Side-chain changes in a nanobody designed against FlgN

The target was the flagellar protein FlgN from a Clostridiaceae bacterium, and the sequence used may represent one domain of it. The site was a helical surface that mixed hydrophobic side chains with polar and charged ones.

Target sequence: MPGDLLAEKLIKALQYEYRTYLEILKIAEKKTDALVKNDAVEVSKITEEEKVMAEQTVKLNQVREQILRSLAEAYDQDYKTLTIEKLKQIVEEPYKNQLGDLQKKMSDLLGKLKTRNGINQKLIENAIRYLDFNIQLLAGPEPAAPTYSKSGTEVSGSSKRSLLDVRY

Starting nanobody (VHH) sequence: QLQLVESGGGLVQAGGSLRLSCTASGFPVNLGWFRQGPGKEREFVASIFVITDSTYYADSVKGRFTISRDNAKNTLYLQMNSLKSEDTAVYYCAASLLVSPTLRKKGDYWGKGTRVTVSS

This is the structural model for those sequences.
């Protein structure tokens, strides 16, 4: 009975994690649209939504880990080596099938999210390079006596050039 | 969208009992009760974390109120015993889709409320 209750709680925790990552994917897709349109206000709003959902995933991970520790104790397993694959071998139906389904769905979803985040990161990097190019055109010529680092990065002198950092 | 419907309010004598119900649609992570007395701010009463069934209570109601849930009916209950005149309030069912050990001063979704009046 304690093992069956704990398996049910683990499945609930995984279902809530899955729903959370689904929402994160929707937010990431919305972010792509805003980045393509150069809508900086919308991108900032979406970034705040991402922060809330990322904090949510951390909290859900902690809940899952607590349930896994309890499951390891209930089944006389070493928590450090306990995997979903091992749990599938020791729990009974319907929990075995439910864990398998959630494992597959979660793996697929995290793959889609990784791909979407990669696209968004590339779009952000391209926007930054475009802005830097335009700032260089508007700021005027380089300093009269530039200093070069070993890596070839130019270190400006005391000219009027100021660097705008998106984060600062 | 997530909807919450309360019932079970009414008039009861001090020392008596009432049971409030709240039906919820959707998949809330936290469910709970807040109340607002005459001329007062809304205050936390009790909550339950759906995943582990962990319960949390305001100090003013501990030992007198019991929060519970029927998973099959997606229904939240508040059993209120040993009622006092100070418990007179509109009681609101509240929910959050975000994980929190307690549903304290902030809920994302609210019911219309159900009035509880405790007479002396």
């Amino acid at each position: 009975m304690p093992g069956d209750l704990l398996a049910e709680k683990l499945i609930k925790a995984l279902q809530y994690e899955y729903r959370t990552y689904l929402e994160i994917l929707k937010i990431a897709e919305k972010k792509t649209d805003a980045l393509v349109k150069n809508d900086a206000v919308e991108v900032s709003k979406i970034t705040e939504e991402e922060k809330v959902m990322a904090e949510q995933t951390v909290k859900l991970n902690q809940v899952r880990e607590q349930i896994l520790r309890s499951l390891a104790e209930a089944y006389d397993q070493d928590y450090k080596t306990l995997t979903i694959e091992k749990l599938k071998q020791i729990v009974e139906e319907p929990y075995k099938n439910q864990l398998g389904d959630l494992q597959k769905k979660m793996s697929d979803l995290l793959g889609k999210l990784k791909t979407r985040n990669g696209i968004n990161q590339k779009l952000i990097e391209n926007a930054i390079r475009y802005l830097d190019f335009n700032i260089q055109l508007l700021a005027g010529p380089e300093p009269a006596a530039p200093t070069y680092s070993k890596s070839g990065t130019e270190v400006s002198g005391s000219s009027k050039r100021s660097l705008l950092d998106v984060r600062y | 969208q997530l909807q919450l419907v309360e019932s079970g309010g009414g008039l009861v004598q001090a020392g008596g009992s009432l049971r409030l119900s709240c039906t919820a649609s959707g998949f809330p992570v936290n469910l709970g009760w807040f109340r607002q007395g005459p001329g007062k701010e809304r205050e936390f009463v009790a909550s339950i974390f759906v995943i582990t069934d962990s319960t949390y209570y305001a100090d003013s109601v501990k030992g007198r109120f019991t929060i519970s849930r029927d998973n099959a009916k997606n229904t939240l209950y508040l059993q209120m015993n040993s009622l006092k005149s100070e418990d007179t309030a509109v009681y609101y069912c509240a929910a959050s889709l975000l994980v929190s050990p307690t549903l304290r001063k902030k809920g994302d979704y609210w019911g219309k409320g159900t009035r509880v009046t405790v007479s002396s």

Numbering is sequential along each chain and follows no antibody scheme. All structures and outcomes here were computed, and none was measured in an experiment.

In the starting model, binder Phe27, Pro28, Val29 and Ile51 gathered around target Ala13, Tyr16 and Arg19. Binder Leu97, Leu98 and Val99 lay along target Val52, Gln56, Lys59 and Leu60, while binder Phe49 met target Val63.

Step 1 was Val50Lys, at a binder valine that only grazed target Lys12 and Tyr16. According to the prediction, the variant bound far worse than the starting design. It could not be placed reliably on the target, perhaps because it brought a positive charge close to Lys12.

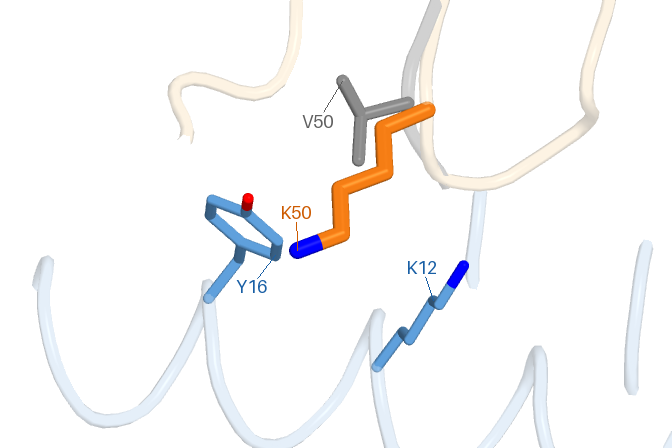
Val50Lys is laid onto the earlier design's pose, with the old side chain in gray, the new one in orange, and target Lys12 and Tyr16 in blue. Each close-up shows one of several predicted models, with close polar atoms joined by dashes; a bond that most other predictions lack is treated as absent in the text.

Step 2, Val99Thr, changed a valine that rested against target Gln56, Lys59 and Leu60 and made a backbone hydrogen bond to Gln56. The change was expected to weaken binding greatly. No dependable pose emerged. Threonine has nearly the shape of valine, so its hydroxyl was probably a poor substitute for a methyl group in this contact.

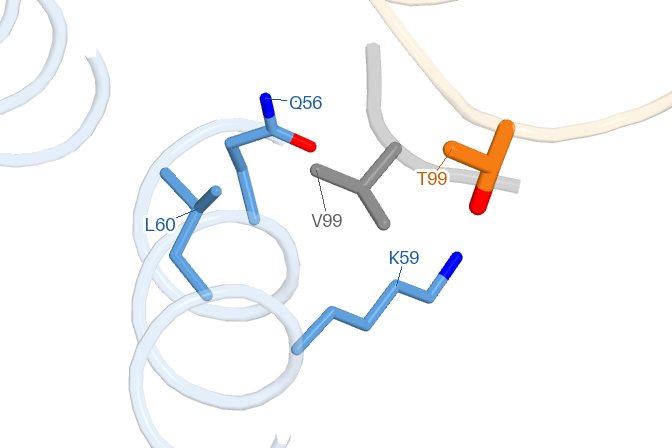
Val99Thr is overlaid on the earlier pose beside target Gln56, Lys59 and Leu60.

Step 3, Phe27Tyr, added a hydroxyl to the ring lying against target Arg19. With it, predicted binding fell sharply. The binder's placement became uncertain, leaving no contacts to explain why so small an addition cost so much.

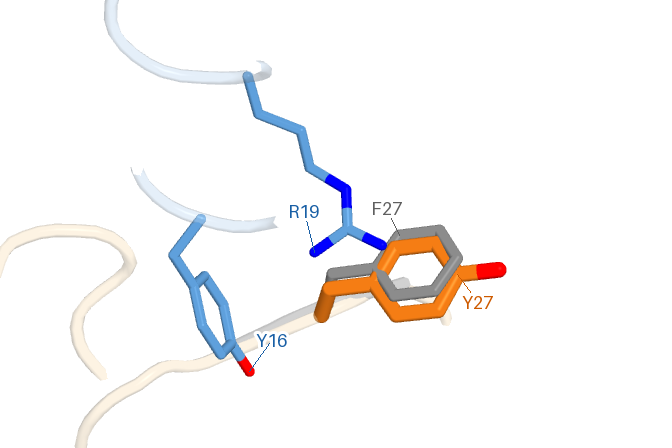
Phe27Tyr is shown with target Tyr16 and Arg19.

Step 4, Val99Pro, returned to the valine beside target Gln56, Lys59 and Leu60. The model had this variant binding far worse than the current lead, still the starting design. It gave no trustworthy pose. Proline restricts the backbone and lacks an amide hydrogen, either of which could have disturbed the hydrogen bond to Gln56.

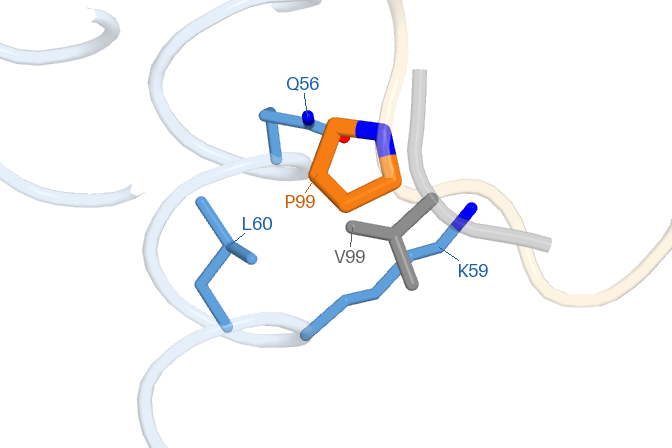
Val99Pro is laid onto the earlier pose near target Gln56, Lys59 and Leu60.

Step 5 tried Val99Leu against the same three target residues. This was expected to weaken binding. The pose was again unresolved, although the penalty was milder than for threonine or proline. Hydrophobicity alone seemed insufficient here, with valine's compact shape also mattering.

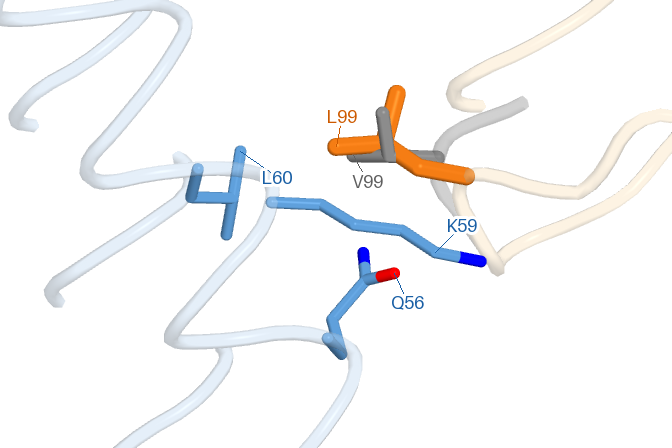
Val99Leu appears with target Gln56, Lys59 and Leu60.

Step 6, Leu98Trp, enlarged a side chain that touched target Val52 and Gln56. With this change, computed binding improved, and the variant became the current lead. The tryptophan kept both contacts and also reached target Met53, while binder Ser100 settled against target Lys59. The broad indole ring probably covered more of this partly hydrophobic surface than leucine could.

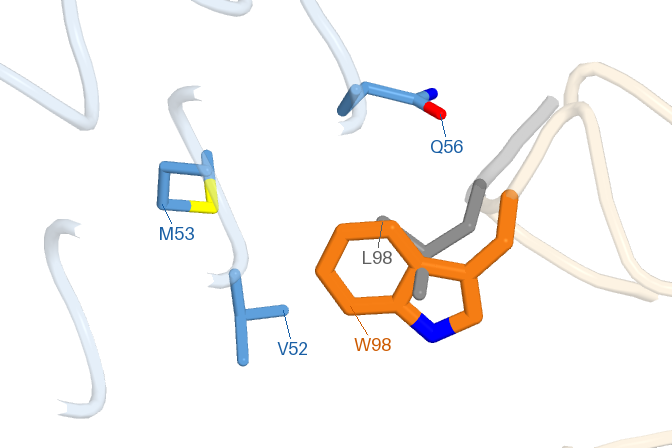
Leu98Trp is shown beside target Val52, Met53 and Gln56.

Step 7, Gly107Val, altered a binder position with no persistent target contact. The prediction had the variant binding better than the current lead, and Val107 was carried forward with Trp98. The valine made no lasting contact either, so the interface did not explain the gain. Replacing a flexible glycine may have steadied the loop carrying binder residues 97 to 100.

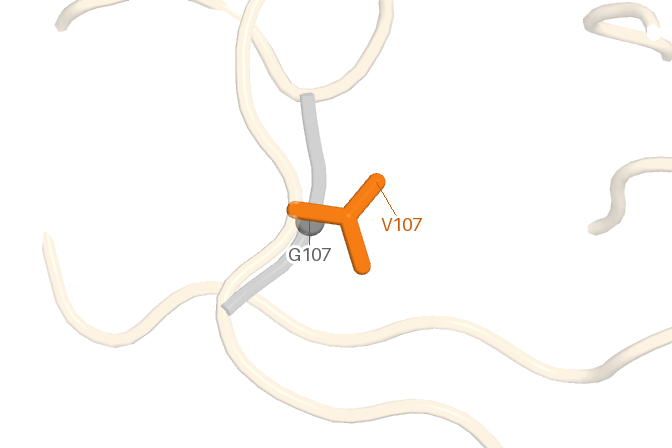
Gly107Val is shown with no target residue near enough to draw.

Step 8, Trp98Ile, replaced the ring spanning target Val52, Met53 and Gln56. It was expected to weaken binding severely. No reliable arrangement of the complex was found. A short side chain branching next to the backbone presumably could not cover the same patch.

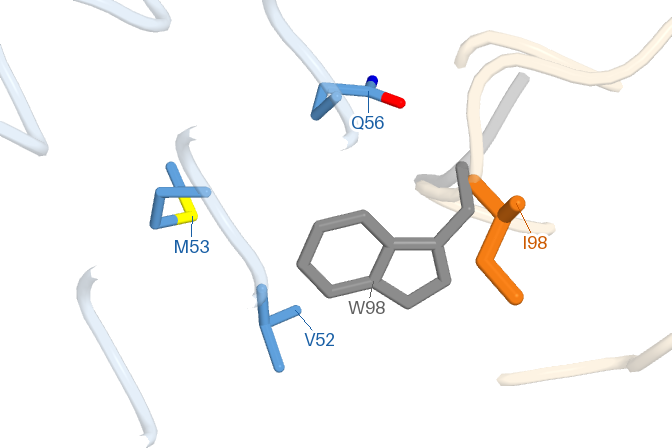
Trp98Ile is overlaid on the earlier pose with target Val52, Met53 and Gln56.

Step 9, Phe27Thr/Phe49Tyr, changed two binder rings, the first now touching target Tyr16 and Arg19 and the second touching target Val63. With the pair, modelled binding dropped steeply. The pose was too uncertain to interpret. Losing the first ring or putting a hydroxyl near Val63 could each have hurt, but their effects were not separated.

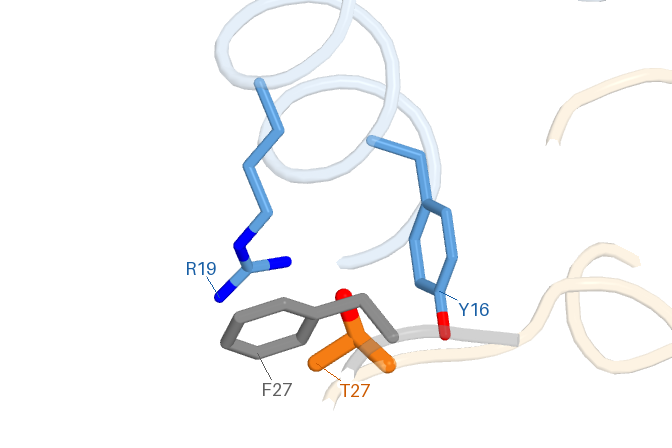
Phe27Thr is laid onto the earlier pose beside target Tyr16 and Arg19.

Step 10 was Val29Leu/Leu97Arg. Binder Val29 had leaned on target Tyr16, and binder Leu97 had made only a backbone hydrogen bond to target Gln56. According to the prediction, this variant bound better than the current lead, and both changes were kept. Leu29 touched target Leu60 as well as Tyr16, while Arg97 retained the backbone bond and formed a salt bridge with target Glu23. Binder Asn71 also gained a hydrogen bond to target Lys12. Longer hydrophobic reach and charge pairing were both plausible contributors, though neither change was tried alone.

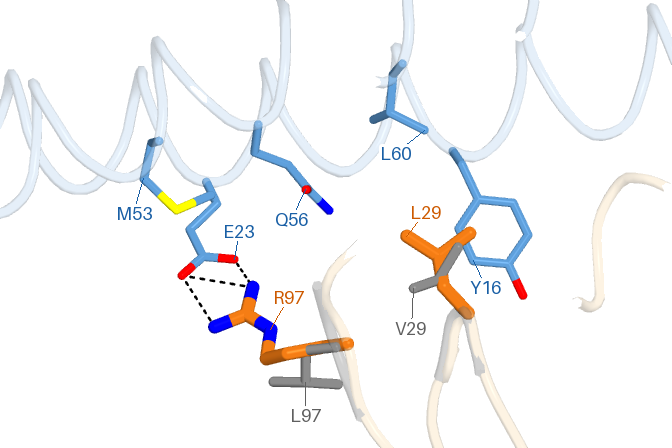
Val29Leu/Leu97Arg is shown among target Tyr16, Glu23, Met53, Gln56 and Leu60.

Step 11 was Val50Tyr/Ile51Leu. In the current lead, Val50 touched target Tyr16 and made a backbone hydrogen bond to target Lys12, while Ile51 nestled among target Ala13, Tyr16 and Val63. The pair was expected to weaken binding greatly. Both new residues met Lys12 in place of Tyr16, and the backbone bond moved to target Lys9. Binder Phe27 lost its packing against Tyr16 and Arg19, and binder Leu29 left target Leu60. New backbone bonds to Tyr16 and a salt bridge from binder Asp53 to Lys9 apparently could not compensate. The altered shapes may have shifted the binder out of its seat.

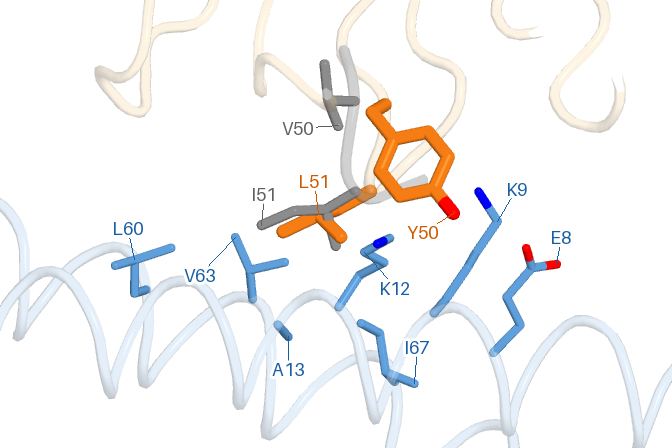
Val50Tyr/Ile51Leu appears with target residues including Lys9, Lys12, Ala13 and Val63.

Step 12, Phe27Asp/Ile51Glu, put acids in place of the ring on target Tyr16 and Arg19 and the isoleucine on target Ala13, Tyr16 and Val63. With these changes, predicted binding was far weaker. The model settled on no convincing pose. Despite the target's nearby positive charges, at least one of these positions seemed to need nonpolar packing.

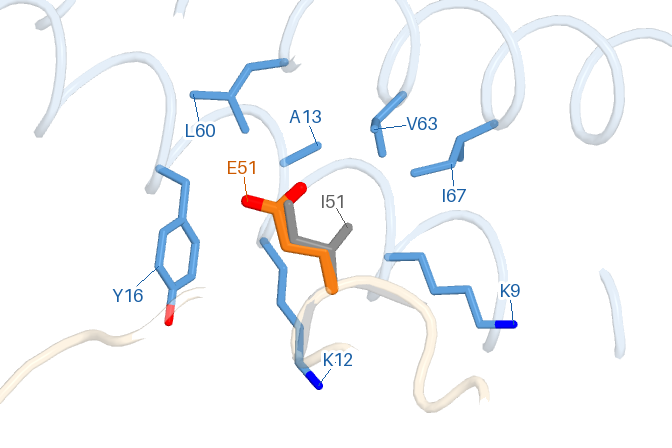
Ile51Glu is overlaid on the earlier pose among target residues including Lys12, Ala13, Tyr16 and Val63.

Step 13, Trp98Met, exchanged the indole on target Val52, Met53 and Gln56 for a flexible chain. The variant was computed to bind far worse than the current lead. Methionine kept only the Gln56 contact, and the hydrogen bonds from binder Asn71 to target Lys12 and from binder Ser100 to target Lys59 disappeared. It probably lacked the breadth to cover the patch.

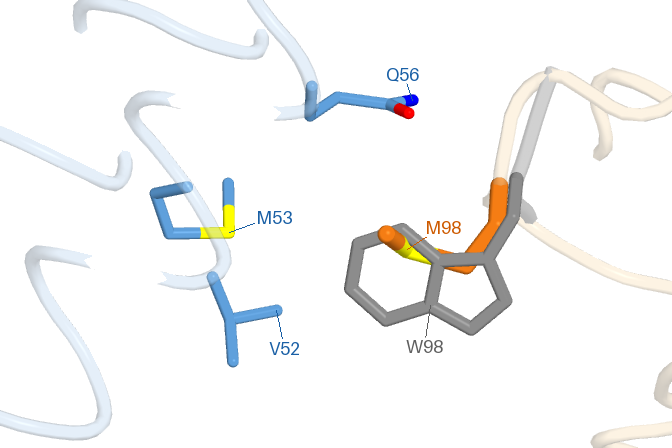
Trp98Met is shown with target Val52, Met53 and Gln56.

Step 14, Trp98His, offered those same target residues a smaller, more polar ring. This was expected to weaken binding sharply. Histidine merely brushed Gln56, while binder Arg97 lost its salt bridge to target Glu23 and binder Ser100 its bond to target Lys59. Aromatic character without tryptophan's size appeared inadequate.

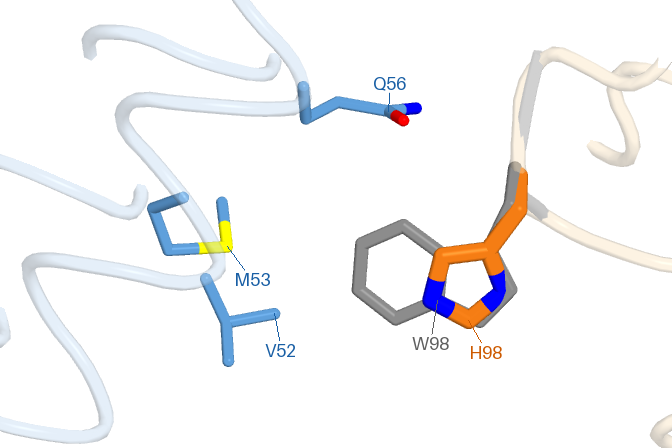
Trp98His appears beside target Val52, Met53 and Gln56.

Step 15, Phe27Trp/Trp98Leu, enlarged the ring on target Tyr16 and Arg19 and shrank the side chain on target Val52, Met53 and Gln56. With both changes, modelled binding weakened greatly. Trp27 kept the phenylalanine's partners, but Leu98 scarcely reached Gln56, and the salt bridge to target Glu23 was lost. The contacts pointed toward position 98, although the effect of Trp27 was not isolated.

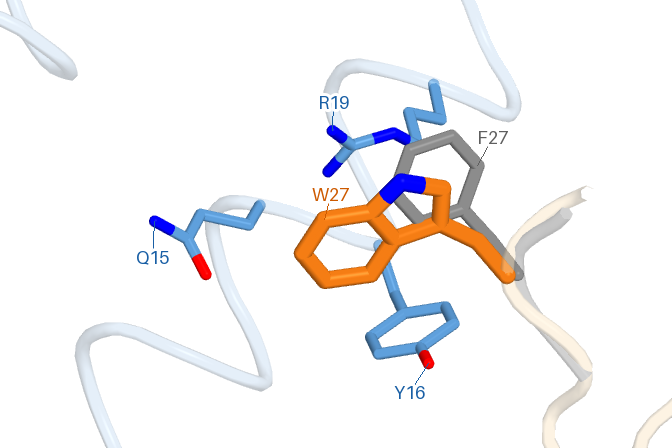
Phe27Trp is shown with target Gln15, Tyr16 and Arg19.

Step 16 made Trp98Leu alone, removing the same ring from target Val52, Met53 and Gln56. According to the prediction, the variant bound far worse than the current lead. Leucine held only Gln56, supporting the inference that coverage of Val52 and Met53 mattered. This change could by itself have accounted for the previous outcome.

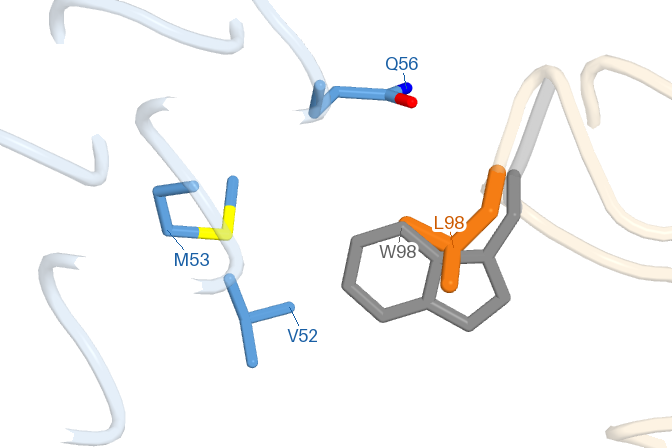
Trp98Leu is drawn beside target Val52, Met53 and Gln56.

Step 17, Ser100Gln, lengthened a residue that was hydrogen bonded to target Lys59. It was expected to weaken binding. Glutamine found no consistent partner, and binder Asn71 lost its bond to target Lys12. The shorter serine probably suited the distance to Lys59 better.

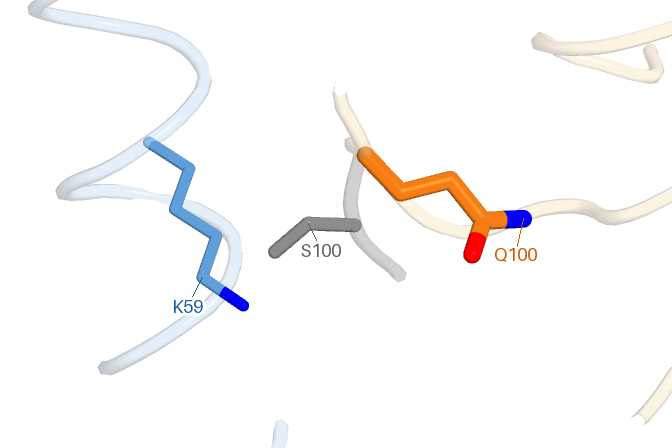
Ser100Gln is shown with target Lys59.

The best design of the series was the lead from step 10, carrying Val29Leu/Leu97Arg/Leu98Trp/Gly107Val. It was predicted to bind far better than the starting design, and its interface was modelled with confidence.

Final sequence: QLQLVESGGGLVQAGGSLRLSCTASGFPLNLGWFRQGPGKEREFVASIFVITDSTYYADSVKGRFTISRDNAKNTLYLQMNSLKSEDTAVYYCAASRWVSPTLRKKVDYWGKGTRVTVSS

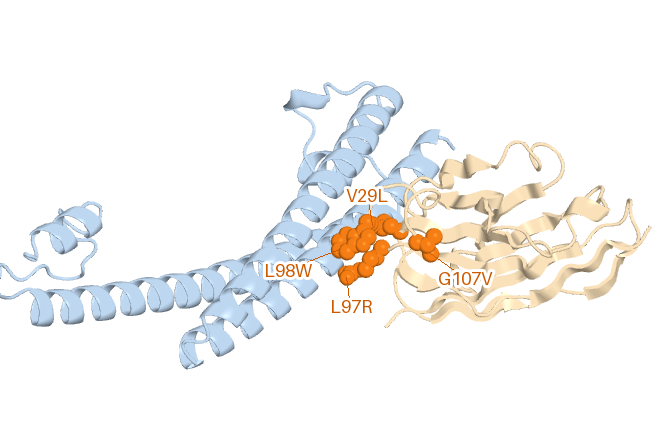
The whole final complex shows the target in pale blue, the binder in pale orange, and the side chains that differ from the start as orange spheres.

Overall, the predictions favored a binder that packed closely against two neighboring patches. On the first, binder Trp98 covered target Val52, Met53 and Gln56, outperforming leucine, isoleucine, methionine and histidine. Beside it, the models preferred a compact, nonpolar valine at binder position 99 and a short, polar serine at 100, with backbone hydrogen bonds from positions 97 and 99 to target Gln56. Arginine at 97, paired with target Glu23, was favored jointly with leucine at 29. Valine was preferred to glycine at 107, without a steady target contact.

On the second patch, around target Tyr16 and extending to Ala13, Arg19, Leu60 and Val63, the predictions favored the hydrophobic binder set of Phe27, Leu29, Phe49, Val50 and Ile51, though several of these were varied only in pairs. They argued against adding charges or hydroxyls to that set, shrinking the side chain at 98, replacing the valine at 99 with threonine, proline or leucine, and lengthening the serine at 100 to glutamine.